The target is the bacterial endolytic peptidoglycan transglycosylase RlpA: MVAISRKFQFLTFSIMLAGCSSMPADVGGNWIGFTESGQASHYADRYQNKKTASGDLYRHNQKTAAHKDLPFGSNVKVTNINNGKSVTVKINDRGPFVKGRIIDLSKSAFSSIGNVSTGLLDVKIEVIR

The starting antibody Fv, with VH and VL each numbered sequentially: VH: QVQLVQSGAEVKKPGSSVKVSCKASGYFFNYYAISWVRQAPGQGLEWIGGINPYLDVTNYNAKFQGRVTITVDKSTTTAYMELSSLRSEDTAVYFCARAPNRAGYYFADVWGQGTTVTVSS VL: DIQMTQSPSSLSASVGDRVTITCKASQSIDSYLAWYQQKPGKAPKFLIYADNYVPSGVPDRFSGSGSGTDFTLTISSLQPEDFATYFCQQSYSLPLTFGQGTKLEIK

Modelled complex:
Amino acid sequence: MVAISRKFQFLTFSIMLAGCSSMPADVGGNWIGFTESGQASHYADRYQNKKTASGDLYRHNQKTAAHKDLPFGSNVKVTNINNGKSVTVKINDRGPFVKGRIIDLSKSAFSSIGNVSTGLLDVKIEVIR
Amino acid sequence: QVQLVQSGAEVKKPGSSVKVSCKASGYFFNYYAISWVRQAPGQGLEWIGGINPYLDVTNYNAKFQGRVTITVDKSTTTAYMELSSLRSEDTAVYFCARAPNRAGYYFADVWGQGTTVTVSS
Amino acid sequence: DIQMTQSPSSLSASVGDRVTITCKASQSIDSYLAWYQQKPGKAPKFLIYADNYVPSGVPDRFSGSGSGTDFTLTISSLQPEDFATYFCQQSYSLPLTFGQGTKLEIK
């Protein structure tokens, strides 16, 4: 637990120093090329078939994610920085709202780039289309 | 910085209406819901209703349905709550709050400062 | 409507104490429960969601636990700024409902 906390502190500090990625001011801005680094988590089983903020149903087997600010429907490349694996997800939900966490992935998306049992991954995200 | 700034205090007579505004800033307004909650003096919190600007869906607590109208103006990023046929029991502080509408989670993470509405003859 | 019942209604405690506030739902709400802190004359402040969702700026002395119908907010070492009223809120079904509040006072 303590070792994870030190890794997160370093990553959080780096994101804050470099984390002024240019966000469009409002709806209709161009988000392509937006990047952000931080932690990813995944949806728990209890969310299966629950309605997301966009009105979609959450399904474990779909490649989707939650983000605080990105427009619904954004396509985002998520790269696990420790193993280099990537997955592309569609943003269809809001959150997470936990310090250091930048994206919550569907279970299938998370498992394609890391081990679900770890609960968290260090990632970089990029809006691609 | 996420902020919700509400209109000022109001003193109203019974039978009249009040419309409280809630100006949002610091986030993408269309992607979060706005919830309205009131608190009578010395009392707990009571949910009035909420609006999701993305889905264009409004939900009301049945206790207030027929007397309350919740709307948004997306161009000014402002939410409104209008309560009609006011009675003394409607004397309360009225709060707006941002709700993320995350799957399975409907909680208010940022609150406005509150608007005191006093209904007296 | 789902009723939320908090206990105790009020509580006196000293700085440094461990404090436990409970919230009971009239039916299972799974883990869809939030806790708020409210100081006199101020808006409520979001503290914690039941499955350890804590925003930045909330001290780690606050923790939540429980599922189903029974939920607990714990403050591990009470600080002077923690004297306030605490509310739970279920988000399992509409209408959203709050507990009646627990007033935490300095002894």
């Amino acid at each position: 637990m303590v070792a994870i906390s030190r890794k997160f502190q370093f990553l959080t500090f780096s994101i804050m120093l470099a984390g002024c990625s240019s966000m469009p001011a409002d709806v209709g801005g161009n988000w392509i090329g937006f990047t952000e680094s931080g932690q990813a988590s995944h949806y728990a089983d209890r969310y299966q078939n629950k309605k997301t903020a966009s009105g979609d149903l959450y399904r474990h087997n779909q490649k989707t994610a939650a983000h605080k600010d990105l427009p619904f429907g954004s396509n985002v490349k998520v790269t696990n920085i420790n193993n280099g694996k990537s997955v592309t997800v569609k943003i269809n939900d809001r959150g997470p709202f936990v310090k250091g966490r930048i994206i919550d992935l569907s279970k299938s998306a998370f498992s394609s780039i890391g081990n679900v049992s770890t609960g968290l991954l260090d990632v970089k995200i990029e809006v691609i289309r | 910085q996420v902020q919700l700034v509400q209109s000022g205090a109001e003193v109203k007579k019974p039978g009249s209406s009040v419309k409280v505004s809630c100006k949002a800033s610091g986030y993408f307004f269309n992607y979060y819901a706005i919830s309205w909650v009131r608190q009578a003096p010395g009392q707990g919190l009571e949910w009035i209703g909420g609006i999701n600007p993305y889905l264009d869906v409004t939900n009301y607590n049945a206790k207030f349905q027929g007397r309350v109208t919740i709307t948004v103006d997306k161009s000014t990023t402002t939410a409104y709550m209008e309560l009609s046929s006011l009675r003394s029991e409607d004397t309360a502080v009225y709060f707006c709050a941002r709700a993320p509408n995350r799957a399975g989670y409907y909680f208010a993470d940022v609150w406005g400062q509150g608007t005191t509405v006093t209904v007296s003859s | 409507d789902i009723q939320m019942t908090q206990s105790p209604s009020s509580l006196s405690a000293s700085v440094g104490d461990r404090v436990t506030i409970t919230c009971k739902a009239s039916q299972s709400i799974d883990s869809y429960l939030a806790w708020y802190q409210q100081k006199p004359g101020k808006a409520p402040k979001f503290l914690i969601y039941a499955d350890n969702y804590v925003p930045s700026g909330v001290p780690d002395r606050f923790s939540g636990s429980g599922s189903g119908t029974d939920f607990t907010l714990t403050i591990s070492s009470l600080q002077p700024e923690d004297f306030a009223t605490y509310f739970c809120q279920q988000s399992y079904s509409l209408p959203l409902t709050f507990g009646q509040g627990t007033k935490l006072e300095i002894k």

Every structure and every effect on binding described here is predicted by computation, not measured.

## Round 1: VH 31 and 104

VH Y31 in CDR-H1 rests against target P71 and F72, while VH G104 in CDR-H3 grazes target K51. Relative to the starting design, would VH Y31W with G104A be expected to raise or lower binding?

Lower it, most likely, and by a lot. No reliable bound arrangement emerges, so the starting design remains the current lead. Both replacements add bulk, and either might crowd the interface.

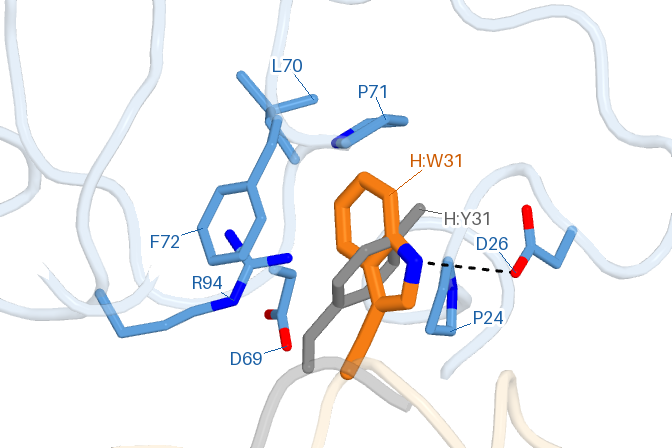
VH Y31W near target P71 and F72, with the old side chain gray, the new one orange and target residues blue. These views use one predicted model apiece and draw its polar contacts as dashes; the text counts only contacts that most of the models share.

## Round 2: VH 100 and 102, VL 31

In CDR-H3, VH P100 lies against target R94 and F97. VH R102 contacts target Y43, hydrogen-bonds to the R94 backbone and forms a salt bridge with D104. VL S31 in CDR-L1 hydrogen-bonds to target R46. Do VH P100A, VH R102H and VL S31N reduce predicted affinity?

No, they raise it, and this variant becomes the current lead. In a shifted pose, VH H102 lies along target R94, G95, P96 and F97 and hydrogen-bonds to D104. VH A100 keeps target F97, while VL N31 only brushes R46. VH A103 gains target Y43, VL Y49 engages F97, and VH F28 loses D26. A compact polar ring may suit this target loop better than arginine, though the replacements share the credit.

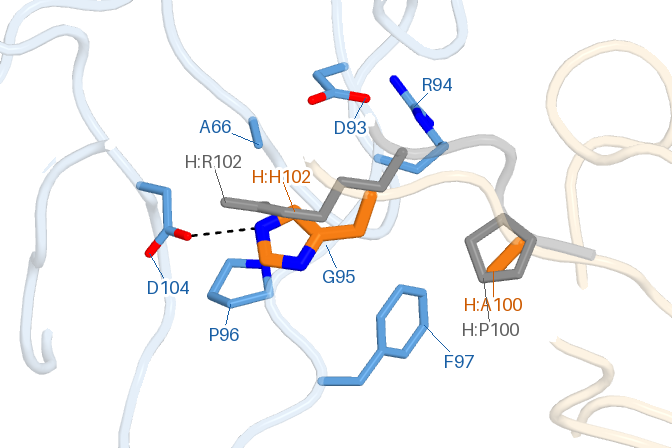
VH R102H and P100A beside target R94, P96, F97 and D104.

## Round 3: VH 98 and VL 49

VH R98 in CDR-H3 has no steady target contact. The framework residue VL Y49 leans on target F97 and hydrogen-bonds to its backbone. Is the variant with VH R98W and VL Y49N predicted to bind more strongly?

No, it appears to bind far more weakly, and it cannot be placed with confidence. Asparagine may be too short to reach target F97, or tryptophan may disturb the base of CDR-H3.

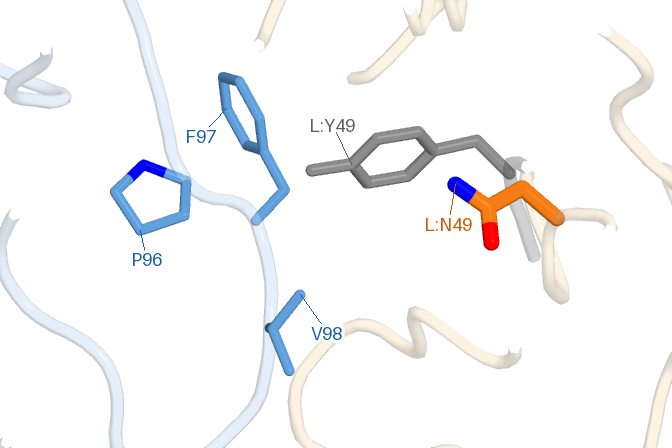
VL Y49N, laid onto the earlier design's pose, near target P96, F97 and V98.

## Round 4: VH 28 and 101

VH F28 in CDR-H1 touches target W31, and VH N101 in CDR-H3 touches target A53. True or false: VH F28L with N101I strengthens predicted binding.

True, modelled binding improves, and both replacements join the current lead. The pose shifts, with VH L28 reaching target P71 as well as W31. VH I101 keeps target A53 and adds a backbone-to-backbone hydrogen bond with R94. VL N31 and Y32 settle against target R46 and K50, respectively. Leucine may fit its nonpolar patch better, and branched isoleucine may steady the loop backbone, but their effects cannot be separated.

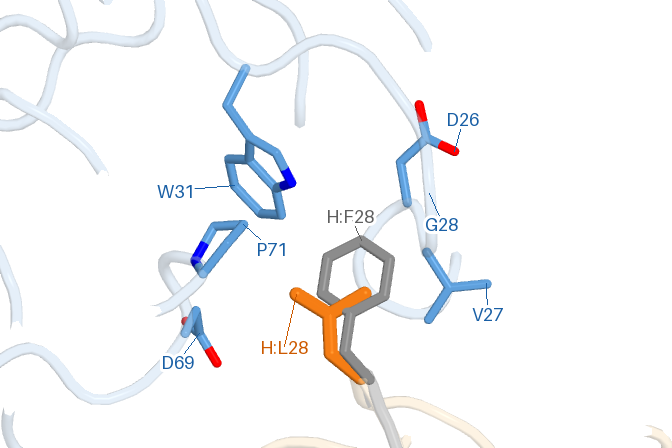
VH F28L near target W31 and P71, with the old binder laid onto the new pose.

## Round 5: VH 28 and 98, VL 49

VH L28 sits against target W31 and P71, VH R98 skims F97, and VL Y49 holds F97 through packing and a hydrogen bond. Is predicted binding better after VH L28I, VH R98K and VL Y49L, or not?

Not better; it is much worse. None of the new residues keeps a steady target contact. VH Y31 slides from target P71 and F72 to D69 and R94, and VH Y32 loses R94. Leucine lacks tyrosine's ring and hydroxyl, which plausibly loosens the hold on target F97, though the more conservative replacements could also contribute.

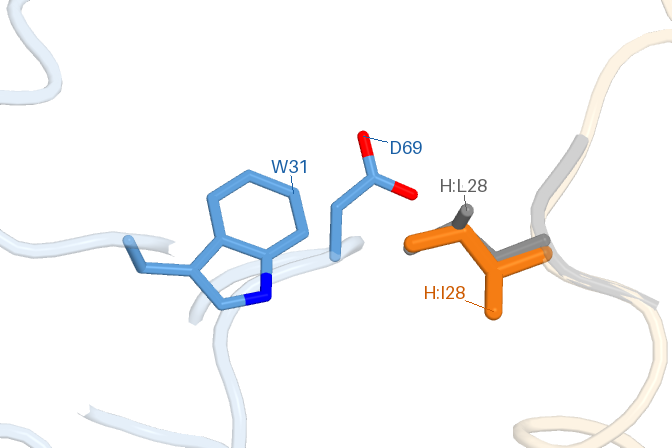
VH L28I near target W31 and D69, with the old binder laid onto the new pose.

## Round 6: VH 31 and 98

VH Y31 covers target P71 and F72, and VH R98 just reaches target F97. Does VH Y31D with R98I give better predicted affinity than the current lead has?

No, far poorer affinity is expected, and no dependable complex forms in the model. Aspartate would put a charge against a nonpolar patch, while isoleucine might alter the support for CDR-H3.

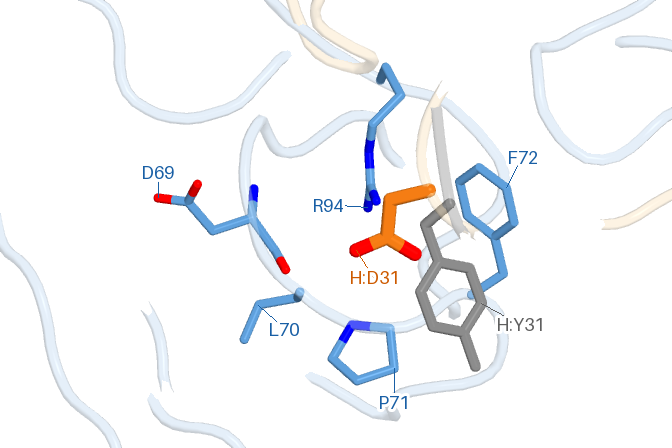
VH Y31D, laid onto the earlier design's pose, beside target P71 and F72.

## Round 7: VH 32 and 102, VL 32

VH Y32 in CDR-H1 hydrogen-bonds to the target K68 backbone and contacts R94 and F97. VH H102 lines target R94 through F97 and bonds to D104, while VL Y32 in CDR-L1 meets target K50. Would VH Y32D, VH H102Y and VL Y32F be expected to raise or lower binding?

Lower it sharply, most likely. Without a trustworthy pose the cause is uncertain, but aspartate may fall short of tyrosine's partners, and a larger ring at VH 102 may not fit.

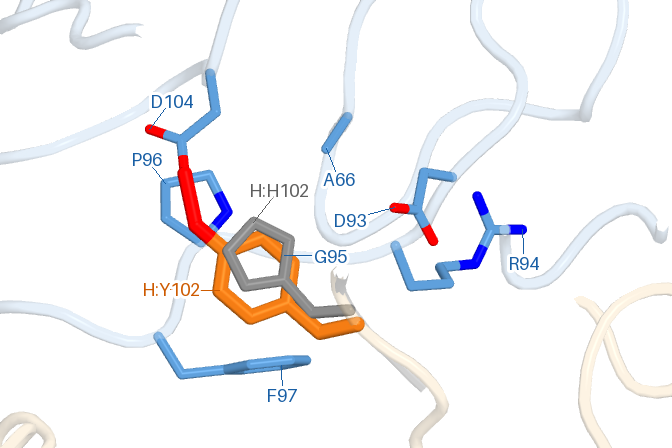
VH H102Y among target R94, G95, P96, F97 and D104.

## Round 8: VH 28 and VL 31

VH L28 nestles against target W31 and P71, and VL N31 lies against target R46. Do VH L28Y and VL N31R reduce predicted affinity?

Yes, they reduce it. The pose moves, and although VH Y31 gains target R94, VH Y28 finds no stable partner. VL R31 brings its positive charge close to target R46. Repulsion there, an oversized ring at VH 28, or both could explain the decline.

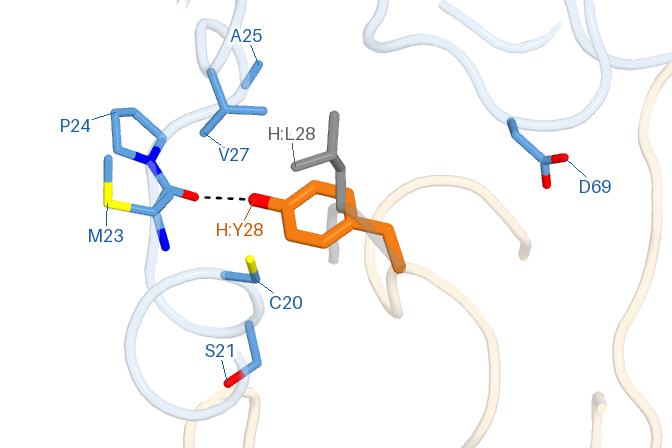
VH L28Y with target M23, P24, V27 and D69.

## Round 9: VH 101 and 102

VH I101 touches target A53 and pairs with the R94 backbone. VH H102 follows target R94 through F97 and bonds to D104. Is the variant restoring the starting residues, VH I101N and H102R, predicted to bind more strongly?

No, it appears to bind more weakly. In a shifted pose, salt bridges return between VH R102 and target D104 and between VL D51 and target R46. However, VH R102 misses target G95, P96 and F97, and VH N101 lacks the backbone bond. Close fit along this loop may matter more than charge pairing.

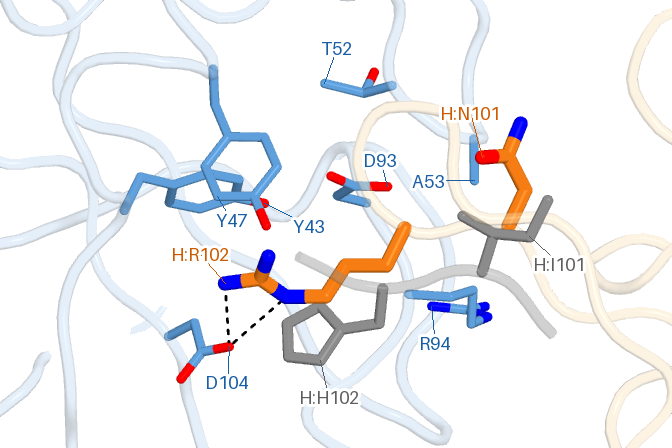
VH H102R and I101N near target Y43, A53, R94 and D104.

## Round 10: VL 53 and 55

In CDR-L2, VL Y53 rests on target V98, and VL P55 lightly brushes target F97, V98 and K99. True or false: VL Y53K with P55A strengthens predicted binding.

False; modelled binding is essentially unchanged, and the current lead stays. VL K53 still contacts target V98 but approaches the similarly charged R101. As the pose adjusts, VH H102 gains a hydrogen bond to the target R94 backbone, VL Y49 gains V98, and VL Y32 loses K50. These gains and losses may cancel.

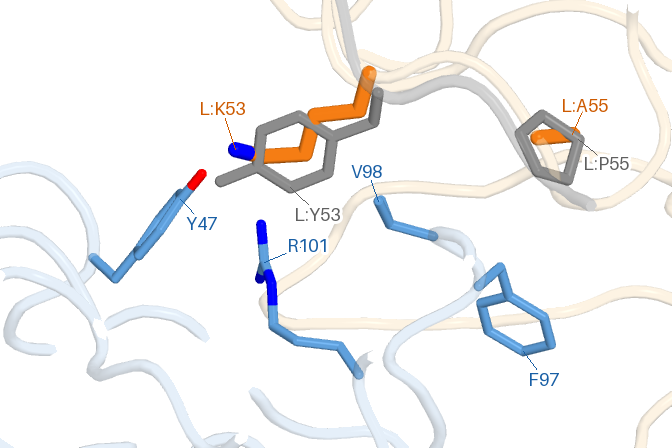
VL Y53K and P55A near target F97, V98 and R101, with the old binder laid onto the new pose.

## Round 11: VH 105 and VL 55

VH Y105 in CDR-H3 presses against target Y47 and hydrogen-bonds to it. VL P55 sits at the fringe of target F97, V98 and K99. Is predicted binding better after VH Y105H and VL P55A, or not?

Better, yes, by a wide margin, making this the current lead. VH H105 keeps both interactions with target Y47, and VL A55 only grazes F97. The pose shifts so that VH Y32 rests against target K68 and VL N31 hydrogen-bonds to Y47, while VL Y32 loses its packing against K50.

The local contacts hardly explain so large a gain; perhaps the smaller ring lets neighboring loops settle closer. The neutral result in round 10 points toward the histidine, but neither replacement is tested alone.

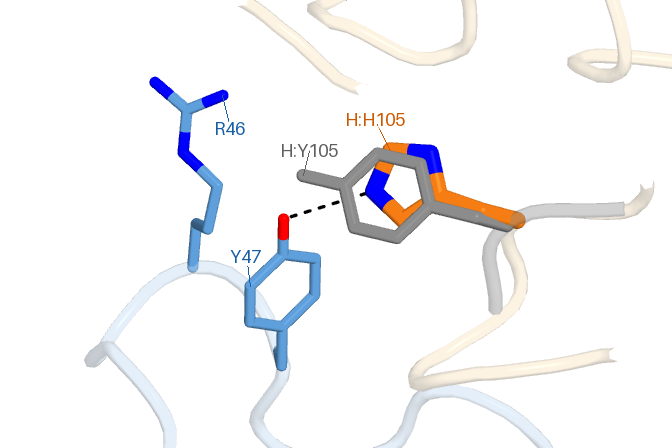
VH Y105H beside target R46 and Y47.

## Round 12: VH 109 and VL 49

VH D109 in CDR-H3 makes glancing contact with target F97, which VL Y49 both leans on and hydrogen-bonds to. Do VH D109A and VL Y49R give better predicted affinity than the current lead has?

No, much poorer affinity is expected. Neither new residue holds the target steadily. The pose shifts, and although VL Y53 picks up target F97, VH H102 loses P96 and F97. The framework tyrosine may help position this target loop against CDR-H3, though losing the aspartate could also reshape CDR-H3.

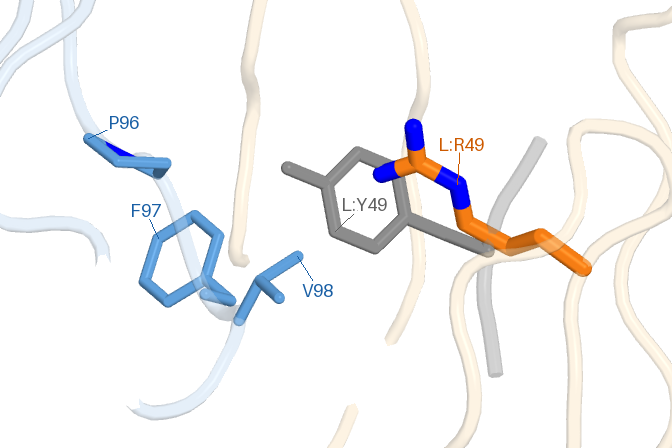
VL Y49R next to target P96, F97 and V98.

## Round 13: VH 101 and 108

VH I101 contacts target A53 and the R94 backbone, whereas VH A108, also in CDR-H3, has no lasting target contact. Would VH I101A with A108F be expected to raise or lower binding?

Lower it, most likely. VH A101 still touches target A53 but loses the backbone hydrogen bond, and VH Y32 loses its packing against K68. VH F108 adds bulk without finding a target partner. Alanine may hold the loop less firmly than a branched residue does.

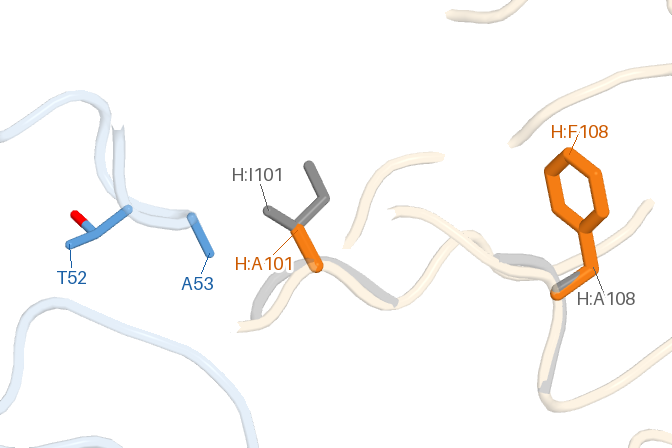
VH I101A and A108F, shown with target T52 and A53.

## Round 14: VH 32 and 101, VL 32

VH Y32 contacts target K68, R94 and F97 and hydrogen-bonds to the K68 backbone. VH I101 meets target A53 and R94, while VL Y32 skims Y47 and K50. Do VH Y32F, VH I101V and VL Y32H reduce predicted affinity?

Yes, they reduce it greatly. VH V101 preserves isoleucine's contacts, backbone bond included, but VH F32 retains only target R94. In the shifted pose, VL H32 has no steady partner and VL D30 loses a salt bridge to target R46. The missing hydroxyl at VH 32 is a plausible cause, though it is not isolated.

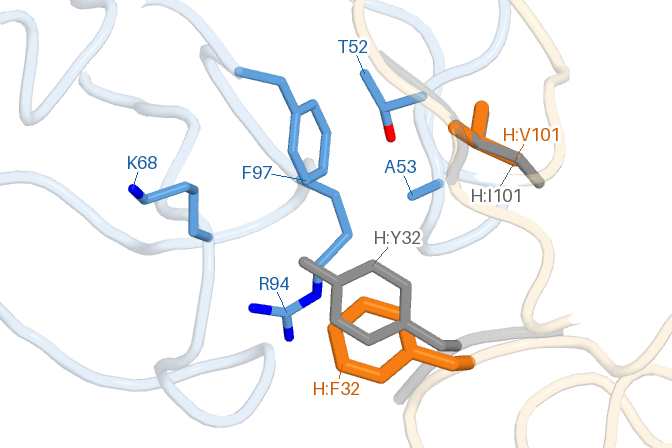
VH I101V and Y32F near target A53, K68, R94 and F97.

## Round 15: VH 28, 101 and 102

In the current lead, VH L28 touches target V27, W31 and P71. VH I101 and H102 together engage target A53, R94 through F97, and D104. Is the variant with VH L28F, I101G and H102Q predicted to bind more strongly?

No, it appears to bind far more weakly, with no convincing placement on the target. Glycine may make CDR-H3 too flexible, and glutamine lacks the ring that lies along the target loop.

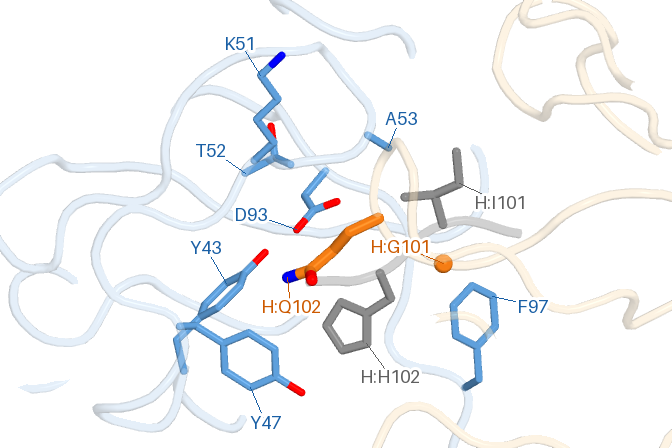
VH H102Q and I101G with target Y43, A53, D93 and F97.

## Round 16: VH 32 and 103

VH Y32 spans target K68, R94 and F97. VH A103 in CDR-H3 tucks against target Y43 and Y47, and its backbone hydrogen-bonds to D93. True or false: VH Y32M with A103D strengthens predicted binding.

False; computed binding gets much weaker, and the pose is unresolved. Methionine cannot supply tyrosine's hydrogen bond, while aspartate may crowd the target's rings and repel its D93.

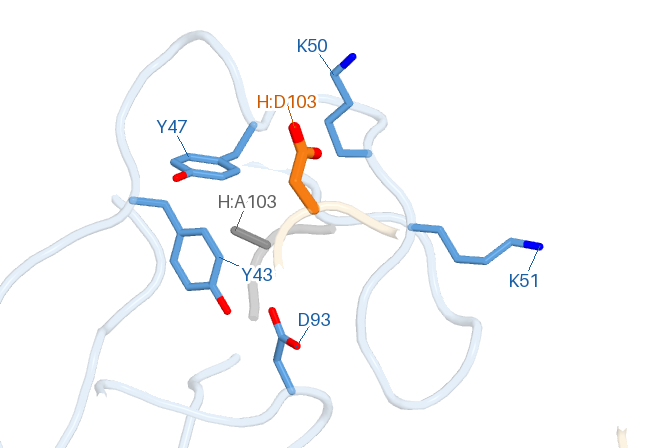
VH A103D among target Y43, Y47 and D93.

## Round 17: VH 28 and 101 again

VH L28 lies against target V27, W31 and P71, and VH I101 contacts A53 and bonds to the R94 backbone. Does VH L28F with I101N give better predicted affinity than the current lead has?

No, poorer affinity is expected. VH F28 keeps target W31 but trades V27 and P71 for M23 and P24. VH N101 keeps target A53 without the backbone bond, and VH Y32 loses its packing against K68. This reversal of round 4 suggests that the aliphatic pair still helps.

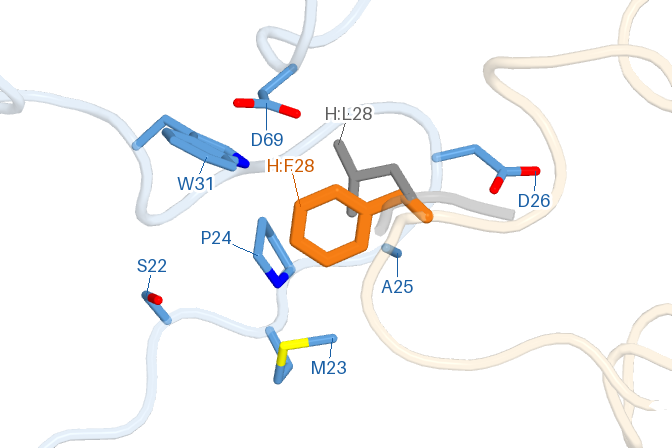
VH L28F near target M23, P24 and W31.

## What the predictions favor

The best design comes from round 11 and is predicted to bind far better than the start. It carries VH F28L, P100A, N101I, R102H and Y105H, with VL S31N and P55A.

Its sequence is: VH: QVQLVQSGAEVKKPGSSVKVSCKASGYLFNYYAISWVRQAPGQGLEWIGGINPYLDVTNYNAKFQGRVTITVDKSTTTAYMELSSLRSEDTAVYFCARAAIHAGHYFADVWGQGTTVTVSS VL: DIQMTQSPSSLSASVGDRVTITCKASQSIDNYLAWYQQKPGKAPKFLIYADNYVASGVPDRFSGSGSGTDFTLTISSLQPEDFATYFCQQSYSLPLTFGQGTKLEIK

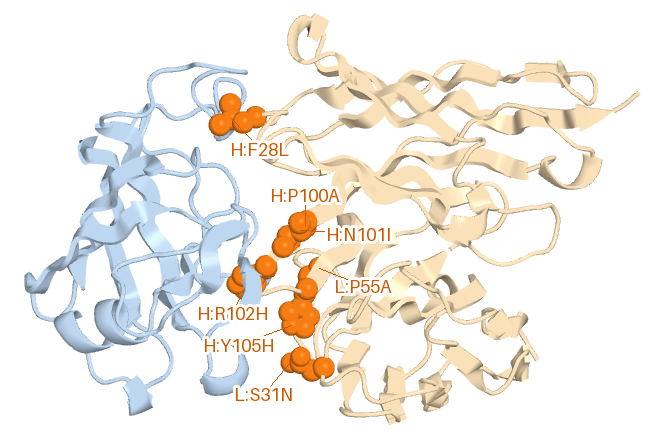
The final complex, with the target pale blue, the binder pale orange and side chains that differ from the start as orange spheres.

The predictions favor a binder that closely surrounds the target loop from R94 to F97. Histidine at VH 102 follows that loop and bonds to target D104, while VH A100, VH F107 and VL Y49 gather around F97. Tyrosine is favored at VH 32 and VL 49, where it offers both a ring and a hydrogen bond to the target backbone. A branched nonpolar residue at VH 101 goes with the backbone bond to target R94. Small residues suit VH 103 and 104, and histidine at VH 105 suits target Y47.

Around this core, the predictions favor leucine at VH 28 against target W31 and P71, tyrosine at VH 31 against P71 and F72, and acidic or neutral polar residues at VL 30 and 31 near R46.

They disfavor positive charge beside target R46, aspartate at VH 31 or 103, aromatic rings at VH 28, and losing the key tyrosines or VH R98. Because every round combines replacements, each single-position preference remains an inference.